The starting design is an antibody Fv that sits across the strands, loops and a neighbouring helix of an Mth938-like domain-containing protein from Alphaproteobacteria.

Target: MELSNTDFGSQPPIDAYGEMGFRIDKKRVEGSMYLLPDVGMFPWGVTAIDQVTPDHFVEIAAAIESFDLLLIGTGASLQFPSKEVREHLINIPLHFEVMDTGAACRTYNVLLGEQRRVAAALIAVE

Starting design: VH: QVQLVQSGAEVKKPGASVKVSCKAFGYNFTDDNMHWVRQAPGQGLEWVGWITPRRGLTRYAQKFQGRVTMTRDTSISTAYMELSRLRSDDTAVYYCARSPRVDPNPKISWGQGTMVTVSS VL: DIQMTQSPSSVSASVGDRVTIACQASQYIDNRLNWYQQRPGKAPQLLIYAASNLASGVPSRFSGSGSGTDFTLTINSLQPEDFATYYCQQLMRGLLTFGGGTKLEIK

Predicted starting complex, target first:
Amino acid sequence: MELSNTDFGSQPPIDAYGEMGFRIDKKRVEGSMYLLPDVGMFPWGVTAIDQVTPDHFVEIAAAIESFDLLLIGTGASLQFPSKEVREHLINIPLHFEVMDTGAACRTYNVLLGEQRRVAAALIAVE
Amino acid sequence: QVQLVQSGAEVKKPGASVKVSCKAFGYNFTDDNMHWVRQAPGQGLEWVGWITPRRGLTRYAQKFQGRVTMTRDTSISTAYMELSRLRSDDTAVYYCARSPRVDPNPKISWGQGTMVTVSS
Amino acid sequence: DIQMTQSPSSVSASVGDRVTIACQASQYIDNRLNWYQQRPGKAPQLLIYAASNLASGVPSRFSGSGSGTDFTLTINSLQPEDFATYYCQQLMRGLLTFGGGTKLEIK
């Protein structure tokens, strides 16, 4: 899926998603990843939302001062993270929204275009 | 071509502090992350922490939490690592290492190292 | 945290030998693994990135393989300049975690 162009300042938008990866700043990236404003992008090390544990948010939580909202892209369809994960995030606290990965990519780019401080954690899709 | 040039060797007494500098050339300093890694004589490489030069966000290895401070001066493209309450087991070569922020498999660039010796 | 176990800790070998060094991650890291060569008194130098890709200027006698948790650096036909210490290093989740190192010594 190709996404539209907008001025994003110093934080790169998601240019495309699919084929088990993403294109960001014109570079192809394979697999699931997370994006932290002004910090960078990092491999997440999971392939499905049901593999995600509280441990998978340690690095994201450490960067909590860099964003106001985390978008969680759950794959091809909406699937909620486990109760354990949701409770963990609430207790940090970390503000998050859950959606399918395509919706997360589009919402991420919209919020970046509005100069919002947004992070994303995204399960790759075909 | 990326180049990281570090400050010179230092000899310190236990309890003192040391501040090592790392000046960056050949890339936009605020685009990439800077790591600090140390190596005690005859030992392996040990990650100390990182700094994001644009905002000055830091993350430290738990072992160093409370004793290390990483800063930068973006006007001179220089990163700093300060380690306080030095002990003899802090004797090591300290390296800065640049990591491209948006590269999924970054090619890390290293400084030449700064020897810090802690002795009474 | 992800731990990196490197073996052997040291190897004695002769010029012309083939040497294999292993590195194991405690968790799945896909191909997010680098290999470094470090000569005494020098900073580590990148040899292999993304598990199997040679860095610029690295001789073809070096090769890397593996994915997931088990990785191998192979040096074919050792040269005198190859006697050094080798480290694996993972970068899953943006952290730098190193193996304990393998010292390659002349026999």

All structures and mutational effects here are computed, not measured. Numbering is sequential along each chain; H: and L: mark the antibody's heavy and light chains, and target residues have no prefix.

The heavy chain gathers around the target's Asp38 to Phe42 segment, while H:Arg59 forms a salt bridge with Glu59 on the helix. The light chain covers Pro43 and reaches Glu30, Tyr34 and Glu59.

The first mutant changes H:Arg101 to Tyr in CDR-H3, where arginine lies against Asp38, Val39 and Gly40. In silico, affinity declines relative to the starting design. The tyrosine cannot be placed reliably, so contacts offer no explanation.

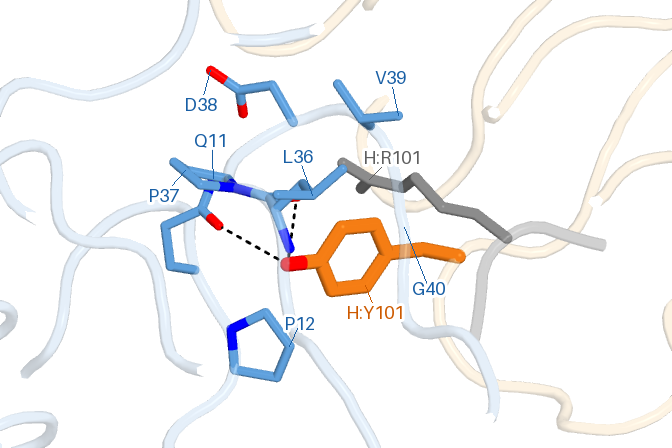
H:Arg101 to Tyr, with the old side chain gray, the new one orange, and target residues including Asp38, Val39 and Gly40 blue. These views use one predicted model apiece and draw its polar contacts as dashes; the text follows the consensus of the predictions, so the two can differ.

Next door, H:Val102 to Tyr replaces a side chain resting on Met41. The predicted binding outlook is positive, and this mutant becomes the running best. Tyrosine keeps Met41 and adds Gln11, Pro12 and Gly40. Its longer reach may help, as may the removal of valine's β-branch.

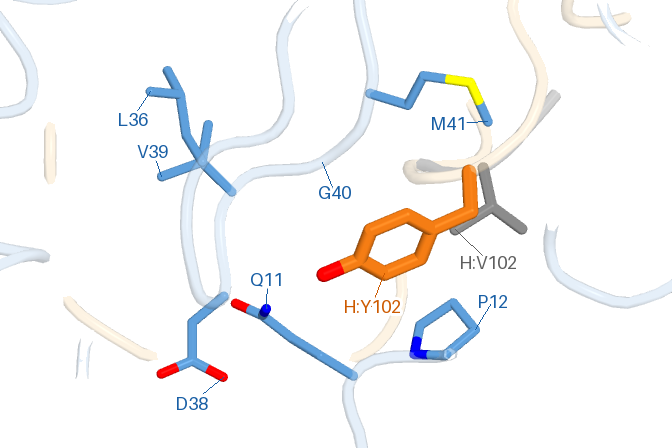
H:Val102 to Tyr beside Gln11, Pro12, Gly40 and Met41.

In CDR-H2, H:Arg54 to Lys alters a residue that now only grazes Asp7. With this mutation, recognition is expected to continue much as before. Lysine hydrogen-bonds to Ser10 and meets Asp38, suggesting that either flexible cation suits this acidic edge. Arginine stays.

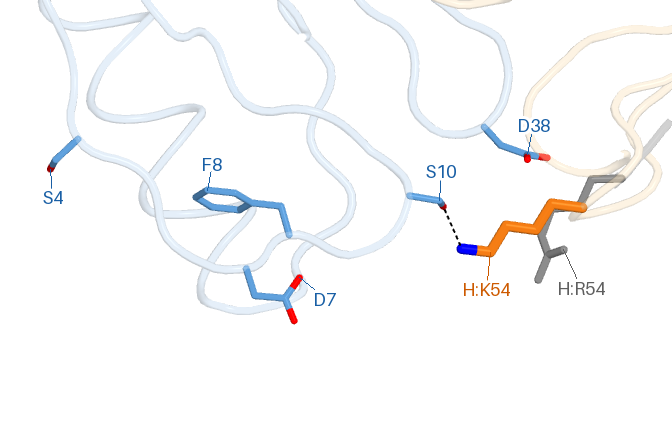
H:Arg54 to Lys near Asp7, Ser10 and Asp38.

H:Arg55 to Tyr replaces a residue that touches Asp38 and hydrogen-bonds to the Glu65 backbone, close to the like charge of Arg117. The modelled effect, judged against the running best, is a large reduction in binding. The ring's position is uncertain, leaving the cause unresolved.

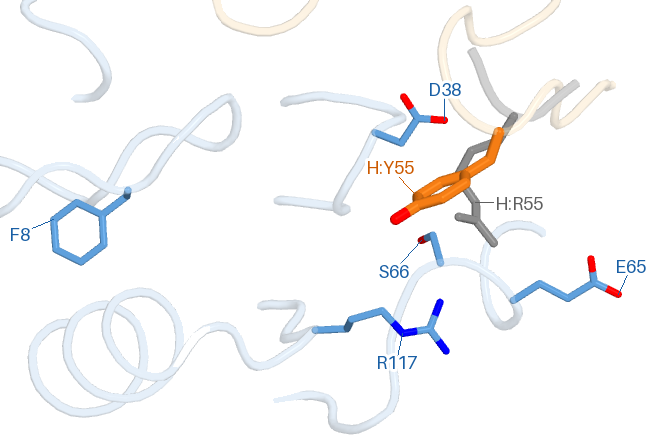
H:Arg55 to Tyr near Asp38, Glu65 and Arg117.

In CDR-L1, L:Arg32 to Tyr changes a residue lying against Pro43. Computed affinity improves greatly over the running best, and the mutation is carried forward. Tyrosine contacts both Pro43 and Glu30 and hydrogen-bonds to the latter's backbone. Aromatic rings pack well against proline, so a ring with a polar tip plausibly satisfies both neighbours.

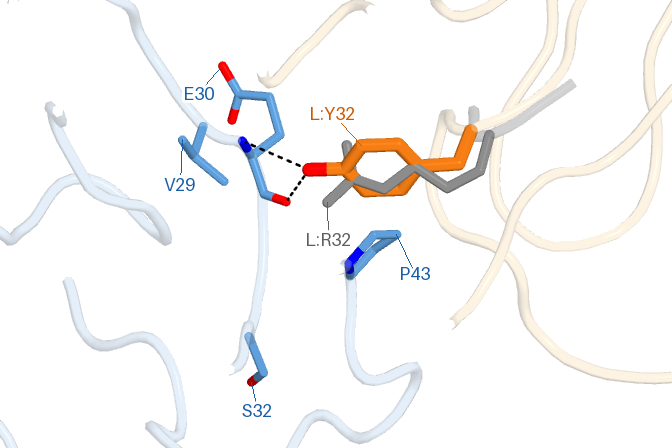
L:Arg32 to Tyr beside Glu30 and Pro43.

A double mutant combines H:Arg55 to Tyr with L:Tyr32 to Phe. Beforehand, the arginine touches Asp38, Glu65 and Ser66, and the tyrosine Glu30 and Pro43. The predicted binding outlook is strongly negative. H:Tyr55 contacts Asp38 and Ser66, L:Phe32 keeps only Pro43, and L:Arg93 loses its backbone bond to Pro43. Because the heavy-chain mutation fares badly alone, the cost of the missing hydroxyl cannot be separated out.

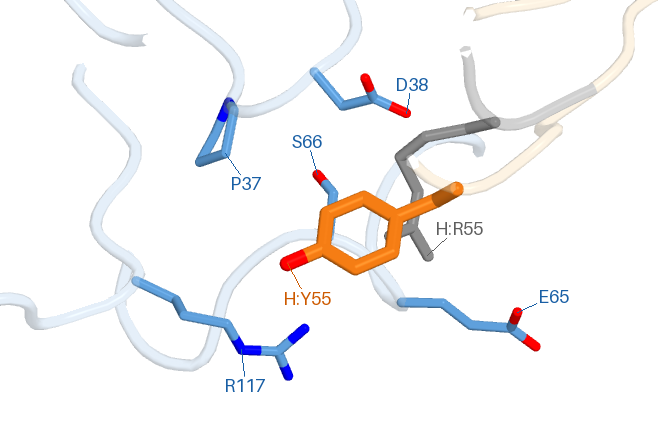
H:Arg55 to Tyr in the double mutant, near Asp38, Glu65 and Ser66.

Another pair is H:Arg101 to Ala with L:Tyr32 to Ser. The arginine spans Asp38 to Gly40 and bonds to the backbones of Asp38 and Met41; the tyrosine covers Glu30 and Pro43. Should both mutations be made, recognition is predicted to deteriorate. Alanine retains only the main-chain bond to Met41, and serine scarcely reaches Pro43. Lost packing at either site could be responsible.

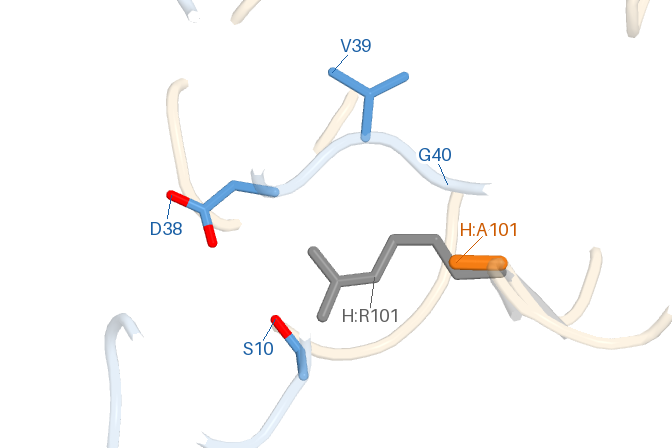
H:Arg101 to Ala beside Asp38, Val39 and Gly40.

H:Arg101 to Trp exchanges the same arginine, along Asp38 to Met41, for a double ring. The computed effect on binding is a large reduction. No dependable placement emerges for tryptophan, but together with the tyrosine result, this suggests a site that accommodates rigid aromatics poorly.

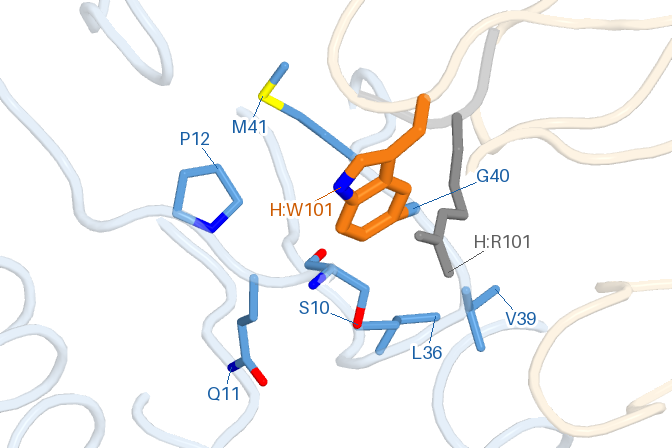
H:Arg101 to Trp near Val39, Gly40 and Met41.

In CDR-L3, L:Arg93 to Lys changes a residue that forms salt bridges with Asp55 and Glu59, lies against Tyr34 and Trp44, and bonds to the Pro43 and Asp55 backbones. In silico, affinity falls below that of the running best. Lysine keeps only packing with Glu59. Charge alone apparently cannot replace arginine's broad guanidinium group, which can engage several partners at once.

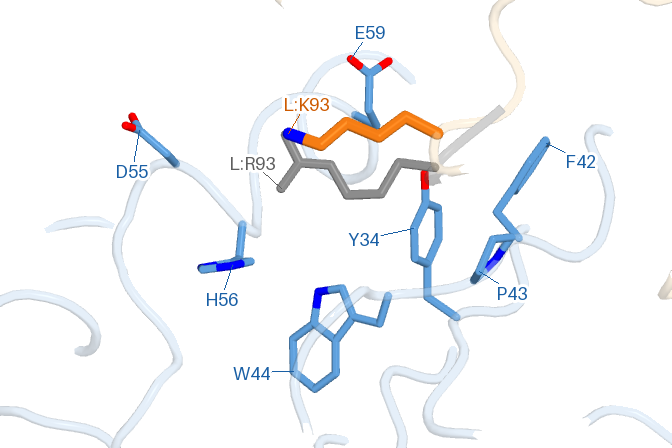
L:Arg93 to Lys among Tyr34, Trp44, Asp55 and Glu59.

H:Thr52 to Val comes together with H:Arg55 to Asn. The threonine just brushes Val39, while the arginine contacts Asp38, Glu65 and Ser66 near Arg117. The modelled binding outlook is favorable, and both mutations enter the running best. Valine settles against Val39, and asparagine hydrogen-bonds to Ser66. Better hydrophobic contact and relief of charge repulsion are both plausible, though neither mutation is tested alone.

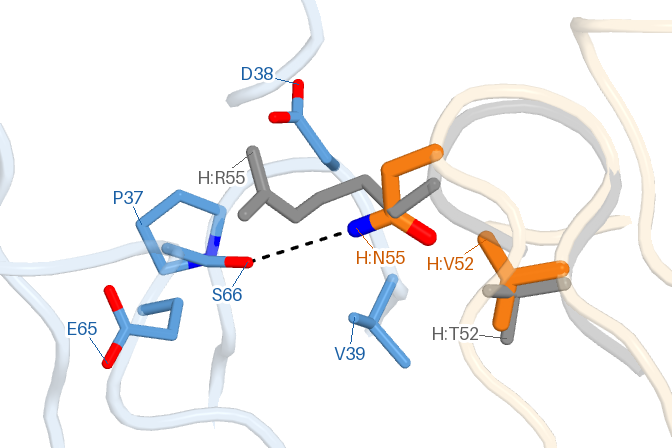
H:Thr52 to Val and H:Arg55 to Asn near Asp38, Val39 and Ser66.

L:Arg93 to Asp reverses the charge facing Asp55 and Glu59, at a residue that also touches Tyr34, Pro43, Trp44 and His56. Recognition is expected to deteriorate. Aspartate makes only glancing contact with Tyr34 and Glu59, probably because it is both short and repelled by the acidic helix.

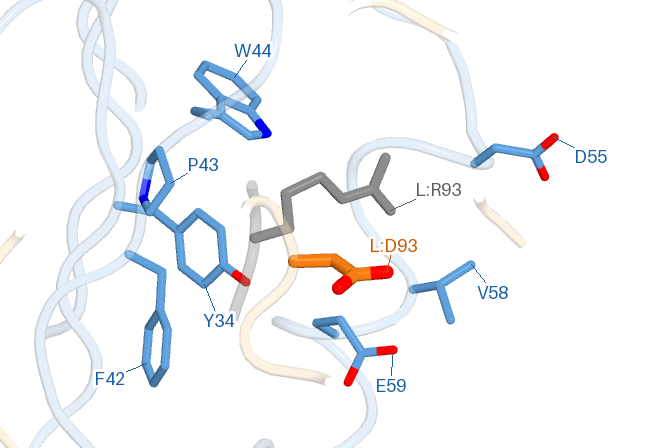
L:Arg93 to Asp near Tyr34, Asp55 and Glu59.

H:Val52 to Trp enlarges a side chain that rests on Val39. Against the running best, the predicted effect is a large reduction in binding. Tryptophan touches Val39 and Ala63, but H:Trp50 loses Val39 and H:Arg54 loses its salt bridge with Asp38. The added bulk seems to displace its neighbours.

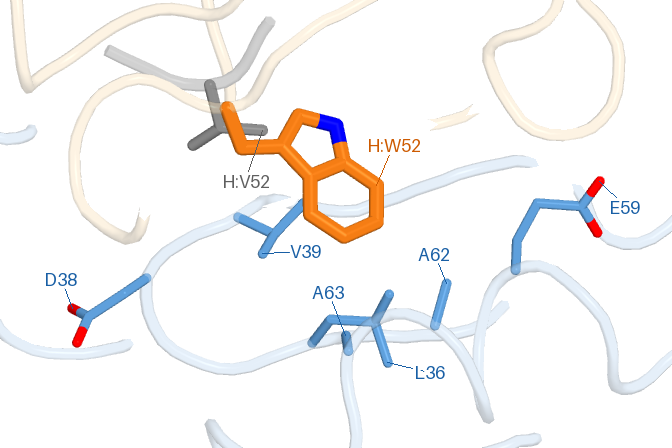
H:Val52 to Trp near Asp38, Val39 and Ala63.

H:Tyr102 to Asn replaces the ring lying on Gln11, Pro12 and Gly40. Computed affinity is on par with the running best, which keeps its tyrosine. Asparagine contacts Met41 and bonds through its backbone to Lys27. A ring thus appears dispensable: both residues have polar ends and lack valine's β-branch, though they find different partners.

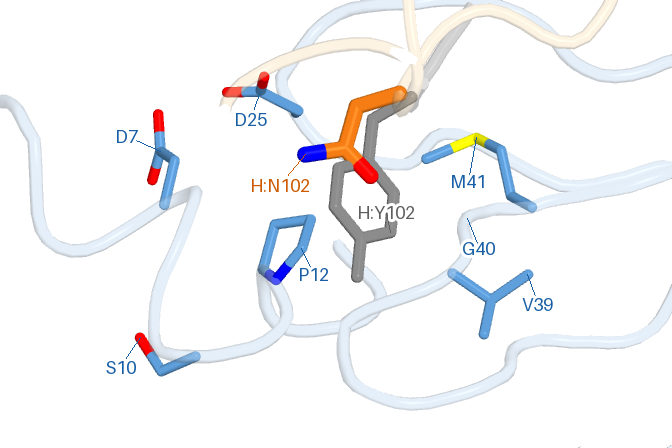
H:Tyr102 to Asn near Pro12, Gly40 and Met41.

L:Met92 to Phe alters a side chain running along Pro43, Trp44 and Gly45. The predicted binding outlook is sharply negative. Phenylalanine keeps Pro43 and Gly45 but loses Trp44, and although L:Leu95 gains Glu59, other contacts slip in both chains. A rigid ring may be unable to follow this surface as methionine does.

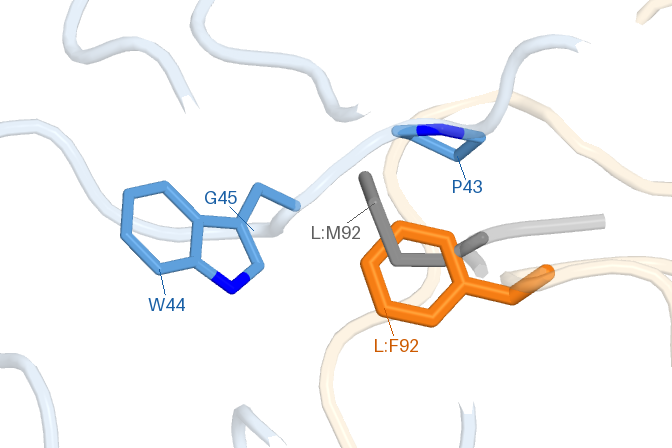
L:Met92 to Phe beside Pro43, Trp44 and Gly45.

H:Arg59 to Met is paired with H:Arg101 to Leu, replacing a salt-bridge partner of Glu59 and the arginine along Asp38 to Met41. Should both be made, recognition is predicted to remain about the same, and neither is kept. Methionine lies against Glu59 and Ala62, and leucine against Val39 and Gly40. Nonaromatic packing may compensate for the lost polar bonds.

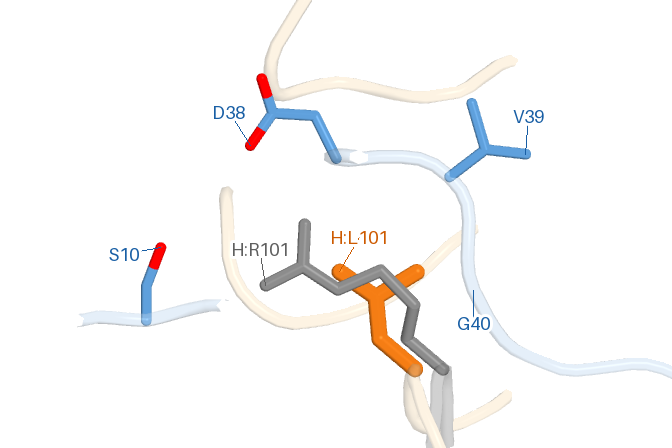
H:Arg101 to Leu beside Asp38, Val39 and Gly40.

The overall best design carries H:Thr52 to Val, H:Arg55 to Asn, H:Val102 to Tyr and L:Arg32 to Tyr. Its predicted binding is far better than that of the starting design, and its interface is modelled with confidence.

Final design: VH: QVQLVQSGAEVKKPGASVKVSCKAFGYNFTDDNMHWVRQAPGQGLEWVGWIVPRNGLTRYAQKFQGRVTMTRDTSISTAYMELSRLRSDDTAVYYCARSPRYDPNPKISWGQGTMVTVSS VL: DIQMTQSPSSVSASVGDRVTIACQASQYIDNYLNWYQQRPGKAPQLLIYAASNLASGVPSRFSGSGSGTDFTLTINSLQPEDFATYYCQQLMRGLLTFGGGTKLEIK

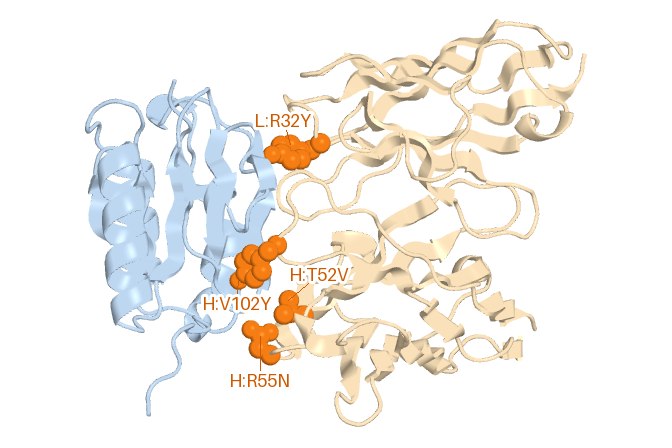
The final complex, with the target pale blue, the antibody pale orange, and side chains that differ from the start as orange spheres.

Against this target, the predictions favor a binder that covers Asp38 through Gly45 and meets the acidic helix with a positive charge. On the light chain, that means arginine at L:93 facing Asp55 and Glu59, flexible methionine at L:92, and tyrosine at L:32 between Glu30 and Pro43. On the heavy chain, they favor a small hydrophobic residue at H:52, beside H:Trp50 on Val39, together with a small, neutral, polar one at H:55. Arginine suits H:101, with leucine tolerated alongside methionine at H:59, and either tyrosine or asparagine serves at H:102.

The predictions disfavor lysine or aspartate at L:93, trimming H:101 and L:32 together, and the aromatic replacements tried at H:52, H:55, H:101 and L:92.